# Fitting a helical minibinder to an aromatic patch on a winged helix regulator

How do you cover a greasy, uneven surface that also has charged residues along it? This site is rich in aromatic and aliphatic side chains, with several lysines among them. A binder has to shield the hydrocarbon from water without crowding it or stranding polar groups.

The target is a winged helix-turn-helix transcriptional regulator from a Candidatus Bathyarchaeota archaeon. All structures and binding outcomes here are computed, and none has been checked by experiment.

Target sequence: MRDIEFKVLSELMNDSRRSDRALAKAIGASQPTVTRTRKRLEREGYVQEYTIIPNFTKLGYVLLALTFFKYEQSFDEEKVEKAKKILQEAFHKGPFEIIMAERGIGCGYNAVMISIHRDYTSYSELMNWAKQFGFTKLAKTESFLVNLSDKVHYRSLTFSTLAKRLATQHTKEE

Starting binder: NEISEEQRQFMIKELKKAIRKAKREGDKKALKYFQEMLEEFENGEADALDYIVAAFLIMAQLFQ

Structure prediction before any mutation:
Amino acid sequence: MRDIEFKVLSELMNDSRRSDRALAKAIGASQPTVTRTRKRLEREGYVQEYTIIPNFTKLGYVLLALTFFKYEQSFDEEKVEKAKKILQEAFHKGPFEIIMAERGIGCGYNAVMISIHRDYTSYSELMNWAKQFGFTKLAKTESFLVNLSDKVHYRSLTFSTLAKRLATQHTKEE
Amino acid sequence: NEISEEQRQFMIKELKKAIRKAKREGDKKALKYFQEMLEEFENGEADALDYIVAAFLIMAQLFQ
């Protein structure tokens, strides 16, 4: 990526509602240059989506769960790729509380799911469904629960901090 | 990566329920997926990955 592309992407990560004129003023570039740069970032897939991070606790969503799995099974890669495409489409239909599910490595686990719930009952219902379908017999399963209503906050979910790193990228980056 | 006969029979039952629901709702894409999966389970060809995929698809239908 060129320096101008890093700067435009960084400013979008801070506030994507800004006009191209406001973006141009913020980075010290012409509006036509910013418009072309933004459109190229979008076209080339550097911008995956435009969305917001809502205030979950004001919406009554007070529990975040990280659920870790250890699948012992070894799956054929071709079959996994086919399954992944099907699941990605189905994931848009629900459960809506699940906001991420990925494979990983560490701590004796190889997969993680992140979900946001209104309360413990909602979380418990999802876990009870998993037990009913026998997911817990296929994989070792453990959850780590975060109280989003906790008055002590260290760093809430944001992308604006990483935007500061991107704003300092240039062609001499090591 | 085998499933137990109990797991297989349970999923056949749940897939048949999911097929009826997909038909009532006119969800042609879900219906196709569930019918193909049911065939795999009935033929005894379904493995643990097939079970996981089926369970997630049913979950997606139930929690809409």
């Amino acid at each position: 990526m060129r320096d101008i592309e890093f700067k435009v992407l960084s400013e979008l990560m801070n506030d994507s509602r800004r006009s191209d004129r406001a973006l141009a003023k913020a980075i010290g570039a012409s509006q036509p240059t910013v418009t072309r740069t933004r459109k190229r970032l979008e076209r080339e897939g550097y911008v995956q989506e435009y969305t917001i991070i809502p205030n979950f606790t004001k919406l009554g969503y007070v529990l975040l769960a990280l659920t870790f799995f250890k699948y012992e099974q070894s799956f054929d890669e071709e079959k996994v790729e086919k399954a992944k495409k099907i699941l990605q489409e189905a994931f848009h239909k629900g459960p809506f509380e699940i906001i991420m599910a990925e494979r990983g490595i560490g701590c004796g686990y190889n997969a993680v799911m992140i979900s946001i719930h209104r309360d413990y009952t909602s979380y418990s219902e999802l876990m009870n469904w998993a037990k009913q379908f026998g997911f817990t017999k296929l994989a070792k399963t453990e959850s780590f629960l975060v109280n989003l209503s906790d008055k002590v906050h260290y760093r809430s979910l944001t992308f604006s901090t990483l935007a500061k790193r991107l704003a300092t990228q240039h062609t001499k980056e090591e | 990566n085998e499933i137990s006969e109990e797991q297989r029979q349970f999923m056949i039952k749940e897939l048949k329920k999911a097929i009826r629901k997909a038909k009532r709702e006119g969800d042609k894409k879900a219906l196709k997926y569930f019918q193909e999966m049911l065939e795999e389970f009935e033929n005894g060809e379904a493995d643990a990955l097939d079970y996981i995929v089926a369970a997630f698809l049913i979950m997606a239908q139930l929690f809409q």

The binder has 64 residues, and every target residue I mention has a higher number, so anything from 1 to 64 belongs to the binder. Its third helix lies along the site, with the other two contributing at the edges. Each candidate is made from, and compared with, the best design so far, which I call the parent sequence.

## 1. D27G+A55D+A60G

D27, in a loop, forms a salt bridge with the target's K93. On helix 3, A55 rests against F133 and F135, and A60 against A90.

Predicted binding is much lower, and the parent sequence stays. No reliable pose emerges. Burying aspartate between phenylalanines is the obvious suspect, though the glycines also remove a salt bridge and may loosen the helix.

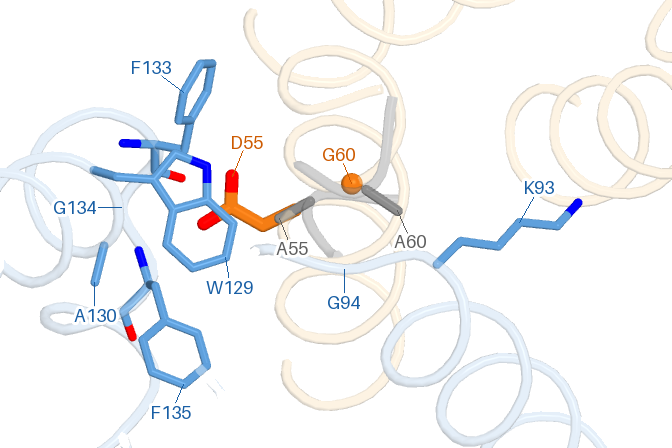
A55D and A60G near W129, F133, F135 and G94, with old side chains gray, new ones orange and target residues blue. Here and below, any dashes link polar atoms that lie close in one sampled model; the description keeps to bonds found in a majority of the models.

## 2. A55S+L57V

Both mutations are on helix 3, where A55 touches F133 and F135 and L57 touches I86.

This variant is predicted to bind better, and it becomes the parent sequence. S55 keeps both phenylalanine contacts, while V57 meets A90 instead. V53 picks up I86 and M59 reaches L126, although Y51 loses its packing against F133. The shorter valine may let the helix settle differently, but neither mutation is tested alone.

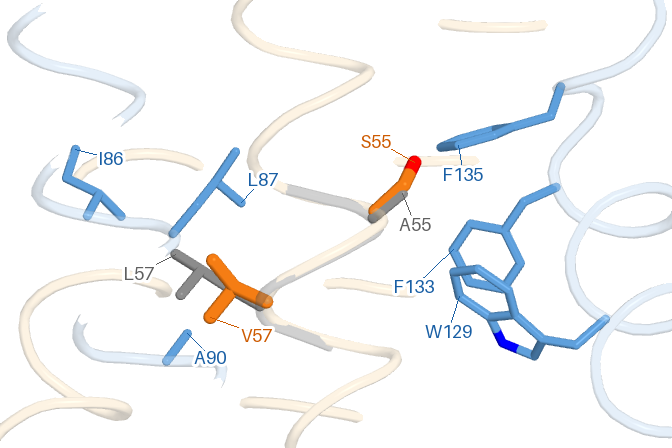
A55S and L57V beside I86, A90, F133 and F135.

## 3. E14D+F56S

E14, on helix 1, leans on F133. F56, on helix 3, sits among L87, F91 and F135.

Honestly, this one looks like a big step backward in the prediction, with no trustworthy pose. Serine presumably leaves a hole where the ring filled a hydrophobic recess, and shortening E14 could add to the damage.

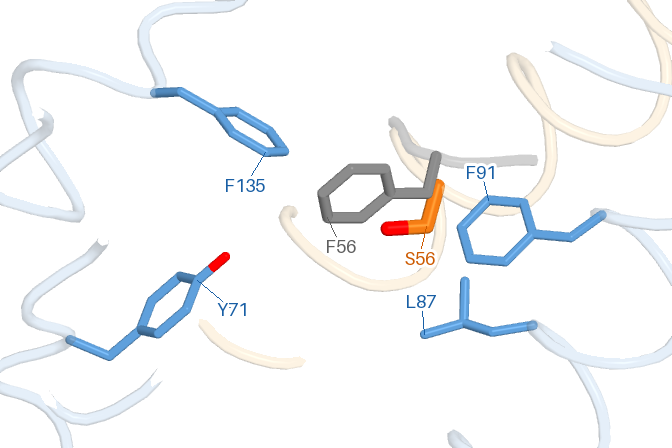
F56S laid onto the parent's pose, with Y71, L87, F91 and F135.

## 4. E2G+F10K+D47N

E2, near the N terminus, has no lasting target contact. F10, on helix 1, lies against Q132 and F133, and D47, just before helix 3, pairs with K79.

The computed result is a regression from the parent sequence. G2 stays unengaged, K10 hydrogen bonds to the Q132 backbone, and N47 only grazes K79. N1 loses its hold on S74 and F75, and L49 leaves V80. Losing the charge pair, or loosening the terminus with glycine, could explain it.

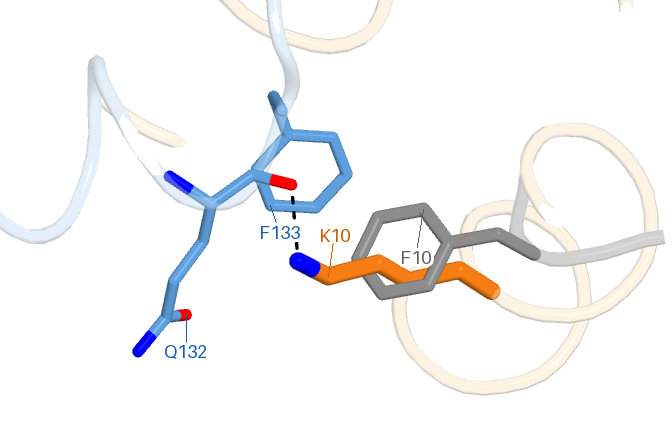
F10K next to Q132 and F133.

## 5. E14Q+E40Q+Q61F

E14 touches F133, while E40 on helix 2 and Q61 on helix 3 have no consistent partner on the target.

For this trio, predicted binding is lower. Q14 still touches F133, and neither Q40 nor F61 engages the target. M59 loses L126, but N1, A48 and Y51 gain contacts, so the interface offers no clear explanation.

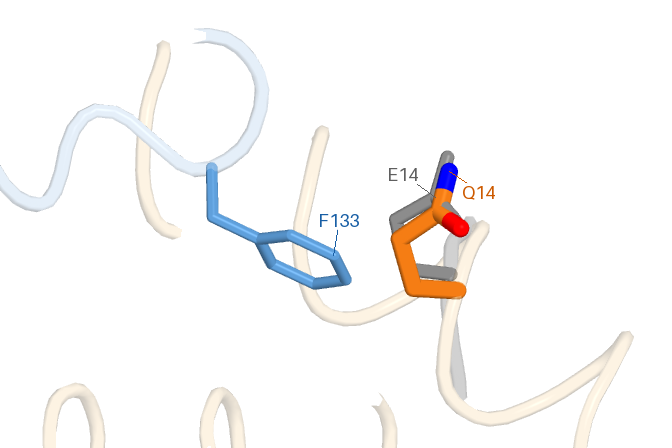
E14Q against F133.

## 6. I52V+S55F

These sit a turn apart on helix 3. I52 touches Y71, F75, F135 and L138, and S55 touches F133 and F135.

The variant is predicted to bind better, and both mutations carry forward. V52 retains Y71 and F135, while F55 spans W129, A130, F133 and F135. I58 and L62 now reach W129 too. The ring likely fills an aromatic hollow that serine left mostly empty, perhaps with valine making room.

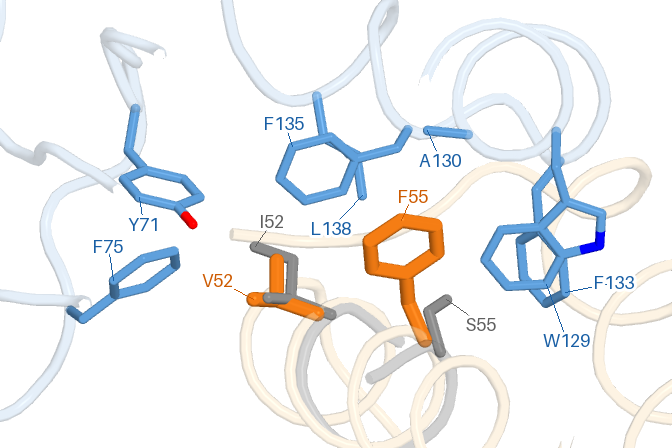
I52V and S55F among Y71, F75, W129, F133 and F135.

## 7. F55S+M59L+Q64N

F55 occupies that hollow. M59, one turn along, touches P95, L126 and W129, and the terminal Q64 brushes K93 and F96.

This mutant looks like a large setback in the model. S55 loses A130, L59 loses L126, and N64 has no stable contact. I58 and L62 come off W129, and F63 off L126. My reading is that removing the ring undermines packing along this end of the helix.

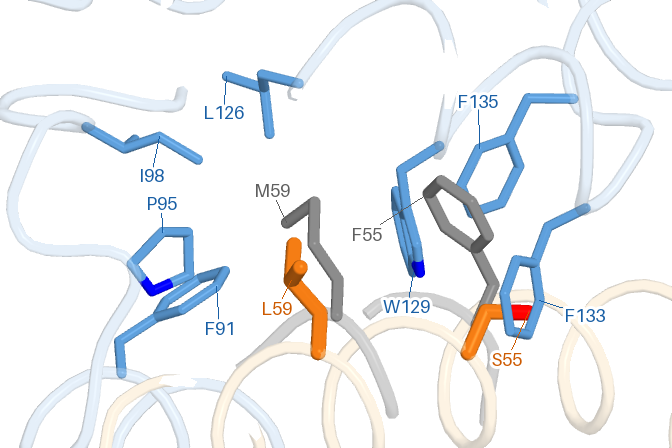
F55S and M59L with P95, L126, W129, F133 and F135.

## 8. F55S+A60L

F55 contacts W129, A130, F133 and F135, while A60 sits against A90.

Against the parent sequence, this is a major predicted regression, and no dependable pose is found. It may combine opposite problems, a cavity at 55 and crowding at 60.

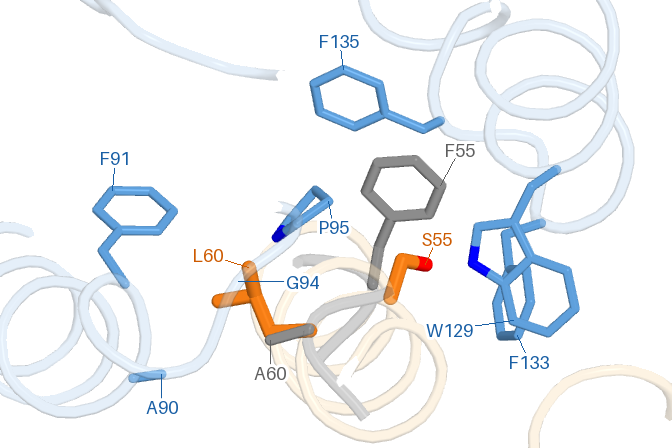
A60L and F55S near A90, G94, P95, W129 and F133.

## 9. F10K+M59L+Q64N

F10 rests on F133, M59 touches P95, L126 and W129, and Q64 makes only glancing contact with K93 and F96.

Predicted binding is higher, so this is the new parent sequence. K10 still lies on F133, L59 keeps methionine's partners, and N64 settles against F96. E6 gains a salt bridge to K137, and Y51 trades its hydrogen bond to the F133 backbone for packing on F135.

Lysine may suit this edge because its hydrocarbon stem can cover a ring while its charge stays in water. F10K also appears in candidate 4, so its companions evidently matter. Sharing M59L+Q64N with candidate 7 points further toward F55S as the trouble there.

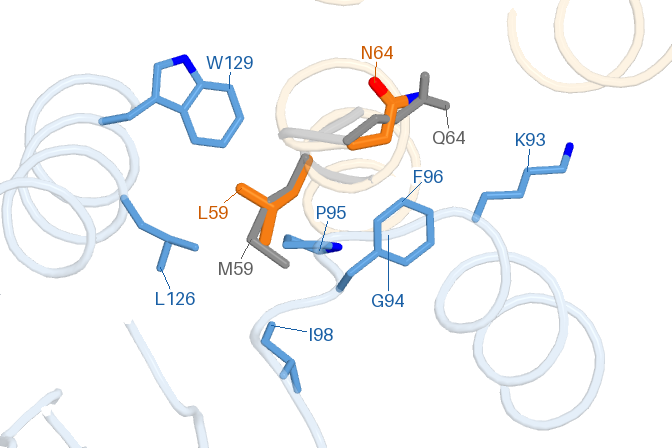
M59L and Q64N beside K93, P95, F96, L126 and W129.

## 10. Q7L+D47W+L62A

Q7, on helix 1, skims K137 and L138. D47 pairs with K79, and L62, at the end of helix 3, touches W129.

This variant is expected to bind much worse. L7 reaches F133, W47 lies against K79, and A62 still touches W129. However, the salt bridges from positions 47 and 6 are gone, as is L49's contact with F75. The added hydrophobic surface apparently fails to repay those losses.

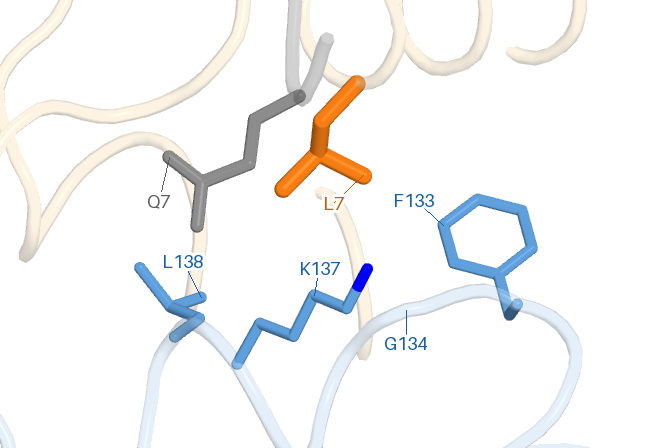
Q7L near F133, K137 and L138.

## 11. L59M

This single mutation restores methionine where L59 touches P95, L126 and W129.

The mutant looks like an improvement in the prediction and takes over as the parent sequence. Its partners are unchanged, so any explanation is tentative: an unbranched, flexible chain may fit between them more comfortably. Candidate 9 probably advanced despite M59L.

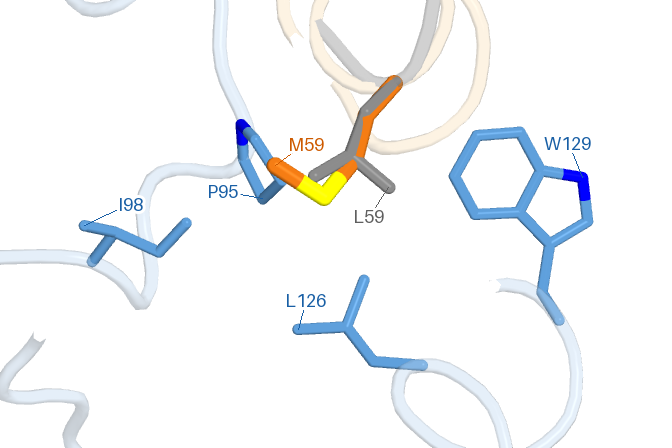
L59M among P95, I98, L126 and W129.

## 12. F55V+M59F+A60Y

F55 fills the hollow by W129 and F133, M59 reaches P95, L126 and W129, and A60 lies close to A90 and G94.

The computed verdict is a steep regression, with no credible pose. Valine likely underfills the hollow, while the new rings may be too bulky for their places.

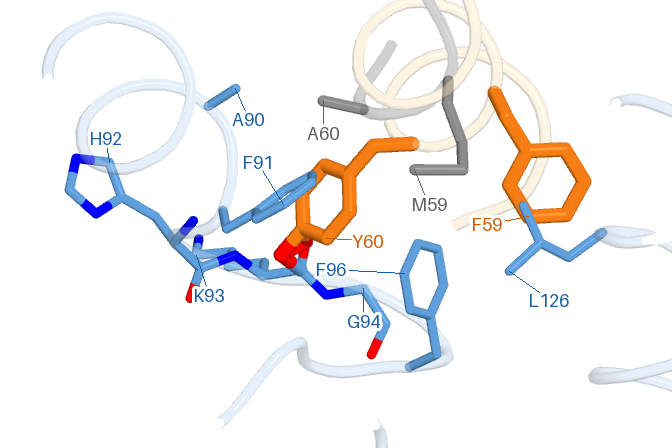
A60Y and M59F near A90, F91, G94, F96 and L126.

## 13. A48W+D50Y

At the start of helix 3, A48 touches Q73 and D50 forms a salt bridge with K79.

For this pair, expected binding is far lower. W48 reaches Y71, F75 and L138, but Y50 finds no regular partner and Y51 loses F135. The missing charge pair may be responsible, or tryptophan may wedge the helix out of position despite its extra contacts.

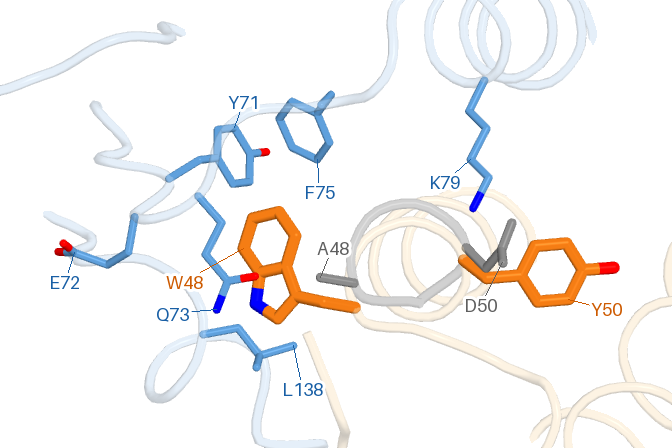
A48W and D50Y with Y71, Q73, F75, K79 and L138.

## 14. N64Q

In the current parent sequence, the terminal N64 only brushes K93 and F96.

The variant is predicted to bind about equally, and N64 stays. Glutamine makes the same light contacts, and A60 loses G94. Either amide seems acceptable, which leaves F10K as the likeliest source of the gain in candidate 9.

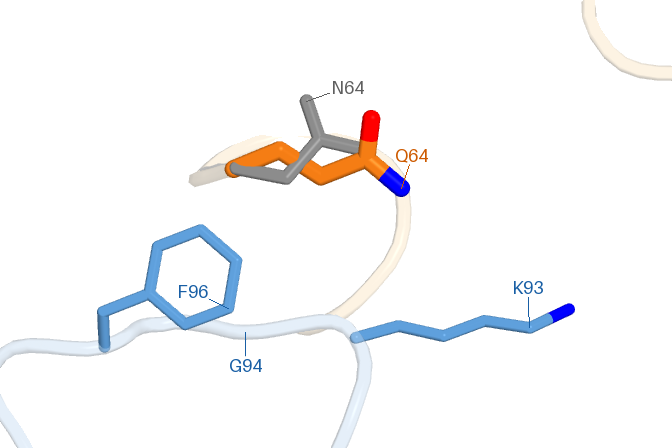
N64Q beside K93, G94 and F96.

## 15. F55Y+M59L+N64L

F55 touches W129, A130, F133 and F135, M59 touches P95, L126 and W129, and N64 lies loosely by K93 and F96.

Honestly, the prediction makes this a long step backward. Y55 and L59 keep those partners and L64 rests on K93, but I58 loses W129 and F63 loses L126. Tyrosine's hydroxyl may be awkward in a nonpolar hollow, although M59L is already a predicted liability on its own.

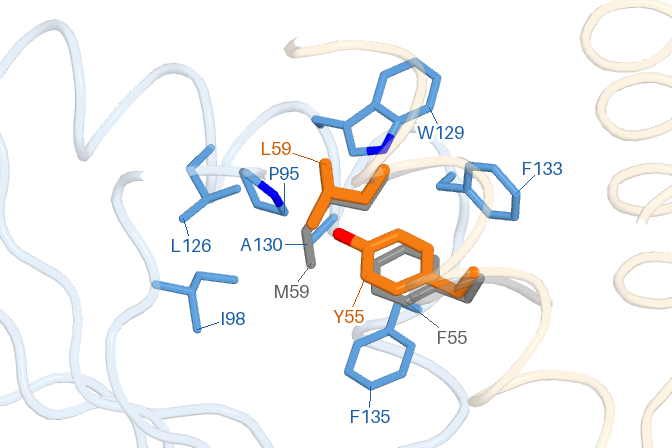
F55Y and M59L among P95, L126, W129, A130, F133 and F135.

## 16. N1S+L49I+N64E

N1 hydrogen bonds to the S74 backbone. L49, early in helix 3, touches F75, K79, V80 and A83, and N64 grazes K93 and F96.

Relative to the parent sequence, the model shows a regression. S1 loses the hydrogen bond, I49 keeps leucine's partners, and E64 lies on F96 without pairing with K93. The salt bridge from D50 to K79 also disappears. Weaker polar anchoring is a plausible cause.

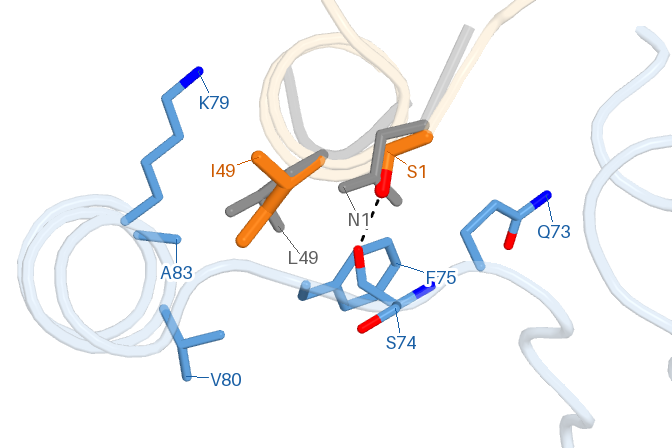
L49I and N1S near S74, F75, K79, V80 and A83.

## 17. A60L

Here only A60 changes, where helix 3 passes close to A90 and G94.

Predicted binding is much lower. L60 keeps both contacts and adds P95, but F56 loses L87, the salt bridge from D27 to K93 breaks, and K29 ends up near the like-charged K93. Leucine probably props the helix away from a surface that leaves room for little more than a methyl group.

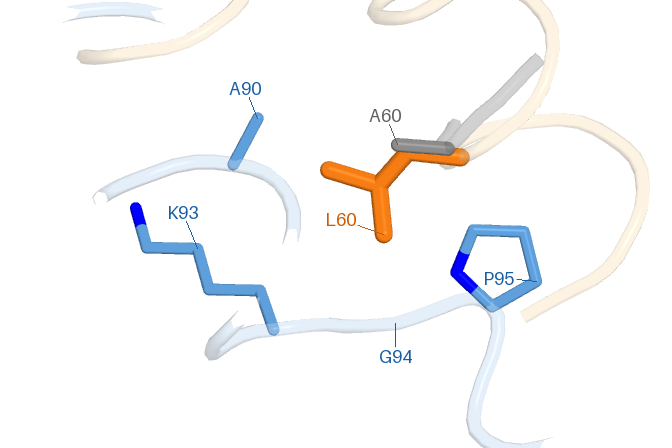
A60L against A90, K93, G94 and P95.

## 18. M37L+F55S

M37, on helix 2, has no persistent target contact. F55 spans W129, A130, F133 and F135.

This variant is expected to bind far worse. L37 remains off the interface, and S55 keeps only W129 and F133. Y51 loses F135 and M59 loses L126. This is the cleanest evidence for the ring at 55, although M37L could affect the binder's own fold.

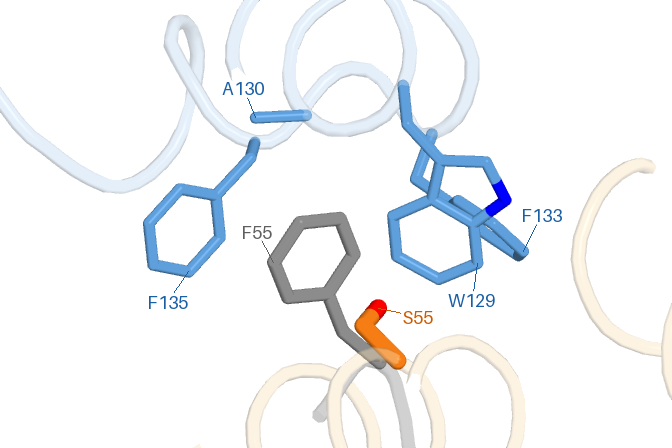
F55S with W129, A130, F133 and F135.

## 19. E14Y+A48L+F56Y

E14 touches F133, A48 touches Q73, and F56 nestles among L87, F91 and F135.

The modelled mutant looks like a severe step backward, with no convincing pose. A buried hydroxyl at 56 could be costly, but so could the extra bulk at 14 or 48.

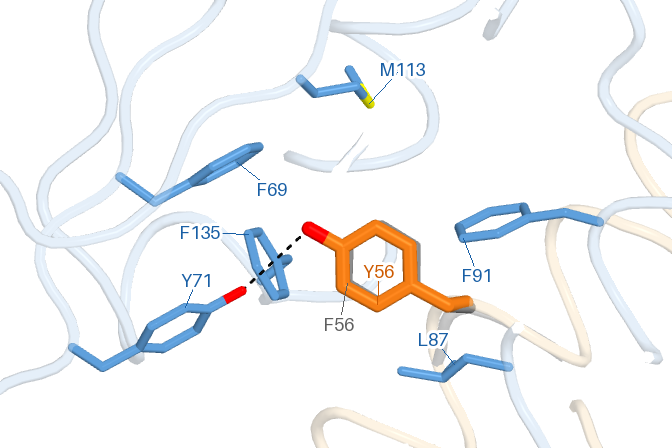
F56Y among Y71, L87, F91, M113 and F135.

## What this target wants from a binder

The best design is candidate 11, which differs from the start by F10K+I52V+A55F+L57V+Q64N. It is predicted to bind far better than the starting design, with a confidently modelled interface.

Final binder: NEISEEQRQKMIKELKKAIRKAKREGDKKALKYFQEMLEEFENGEADALDYVVAFFVIMAQLFN

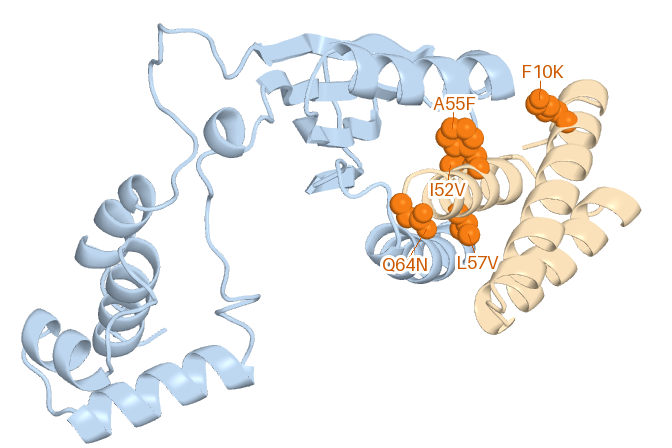
The final complex, with the target pale blue, the binder pale orange and side chains that differ from the start as orange spheres.

The predictions favor a hydrophobic face on helix 3 with carefully matched sizes. That means phenylalanine at 55 against W129, A130, F133 and F135, and phenylalanine at 56 against L87, F91 and F135. Methionine is predicted to beat leucine at 59, and alanine to beat leucine at 60, each on the evidence of a single mutation. Valines at 52 and 57 fit, though each arrives with another change. L49, Y51, V53, I58, L62 and F63 complete the hydrophobic surface.

At the edges, the predictions favor keeping polar anchors: D47 and D50 for the target's K79, D27 for K93, and N1 for the S74 backbone. That evidence comes from combined mutations. Lysine at 10 can lie along F133, and either asparagine or glutamine serves at 64.

They disfavor bulk at 60 and, less certainly, at 48, as well as shrinking either central phenylalanine or giving it a hydroxyl. Be wary of trading a salt bridge for a large hydrophobic residue, since several candidates gain contacts and still lose predicted binding.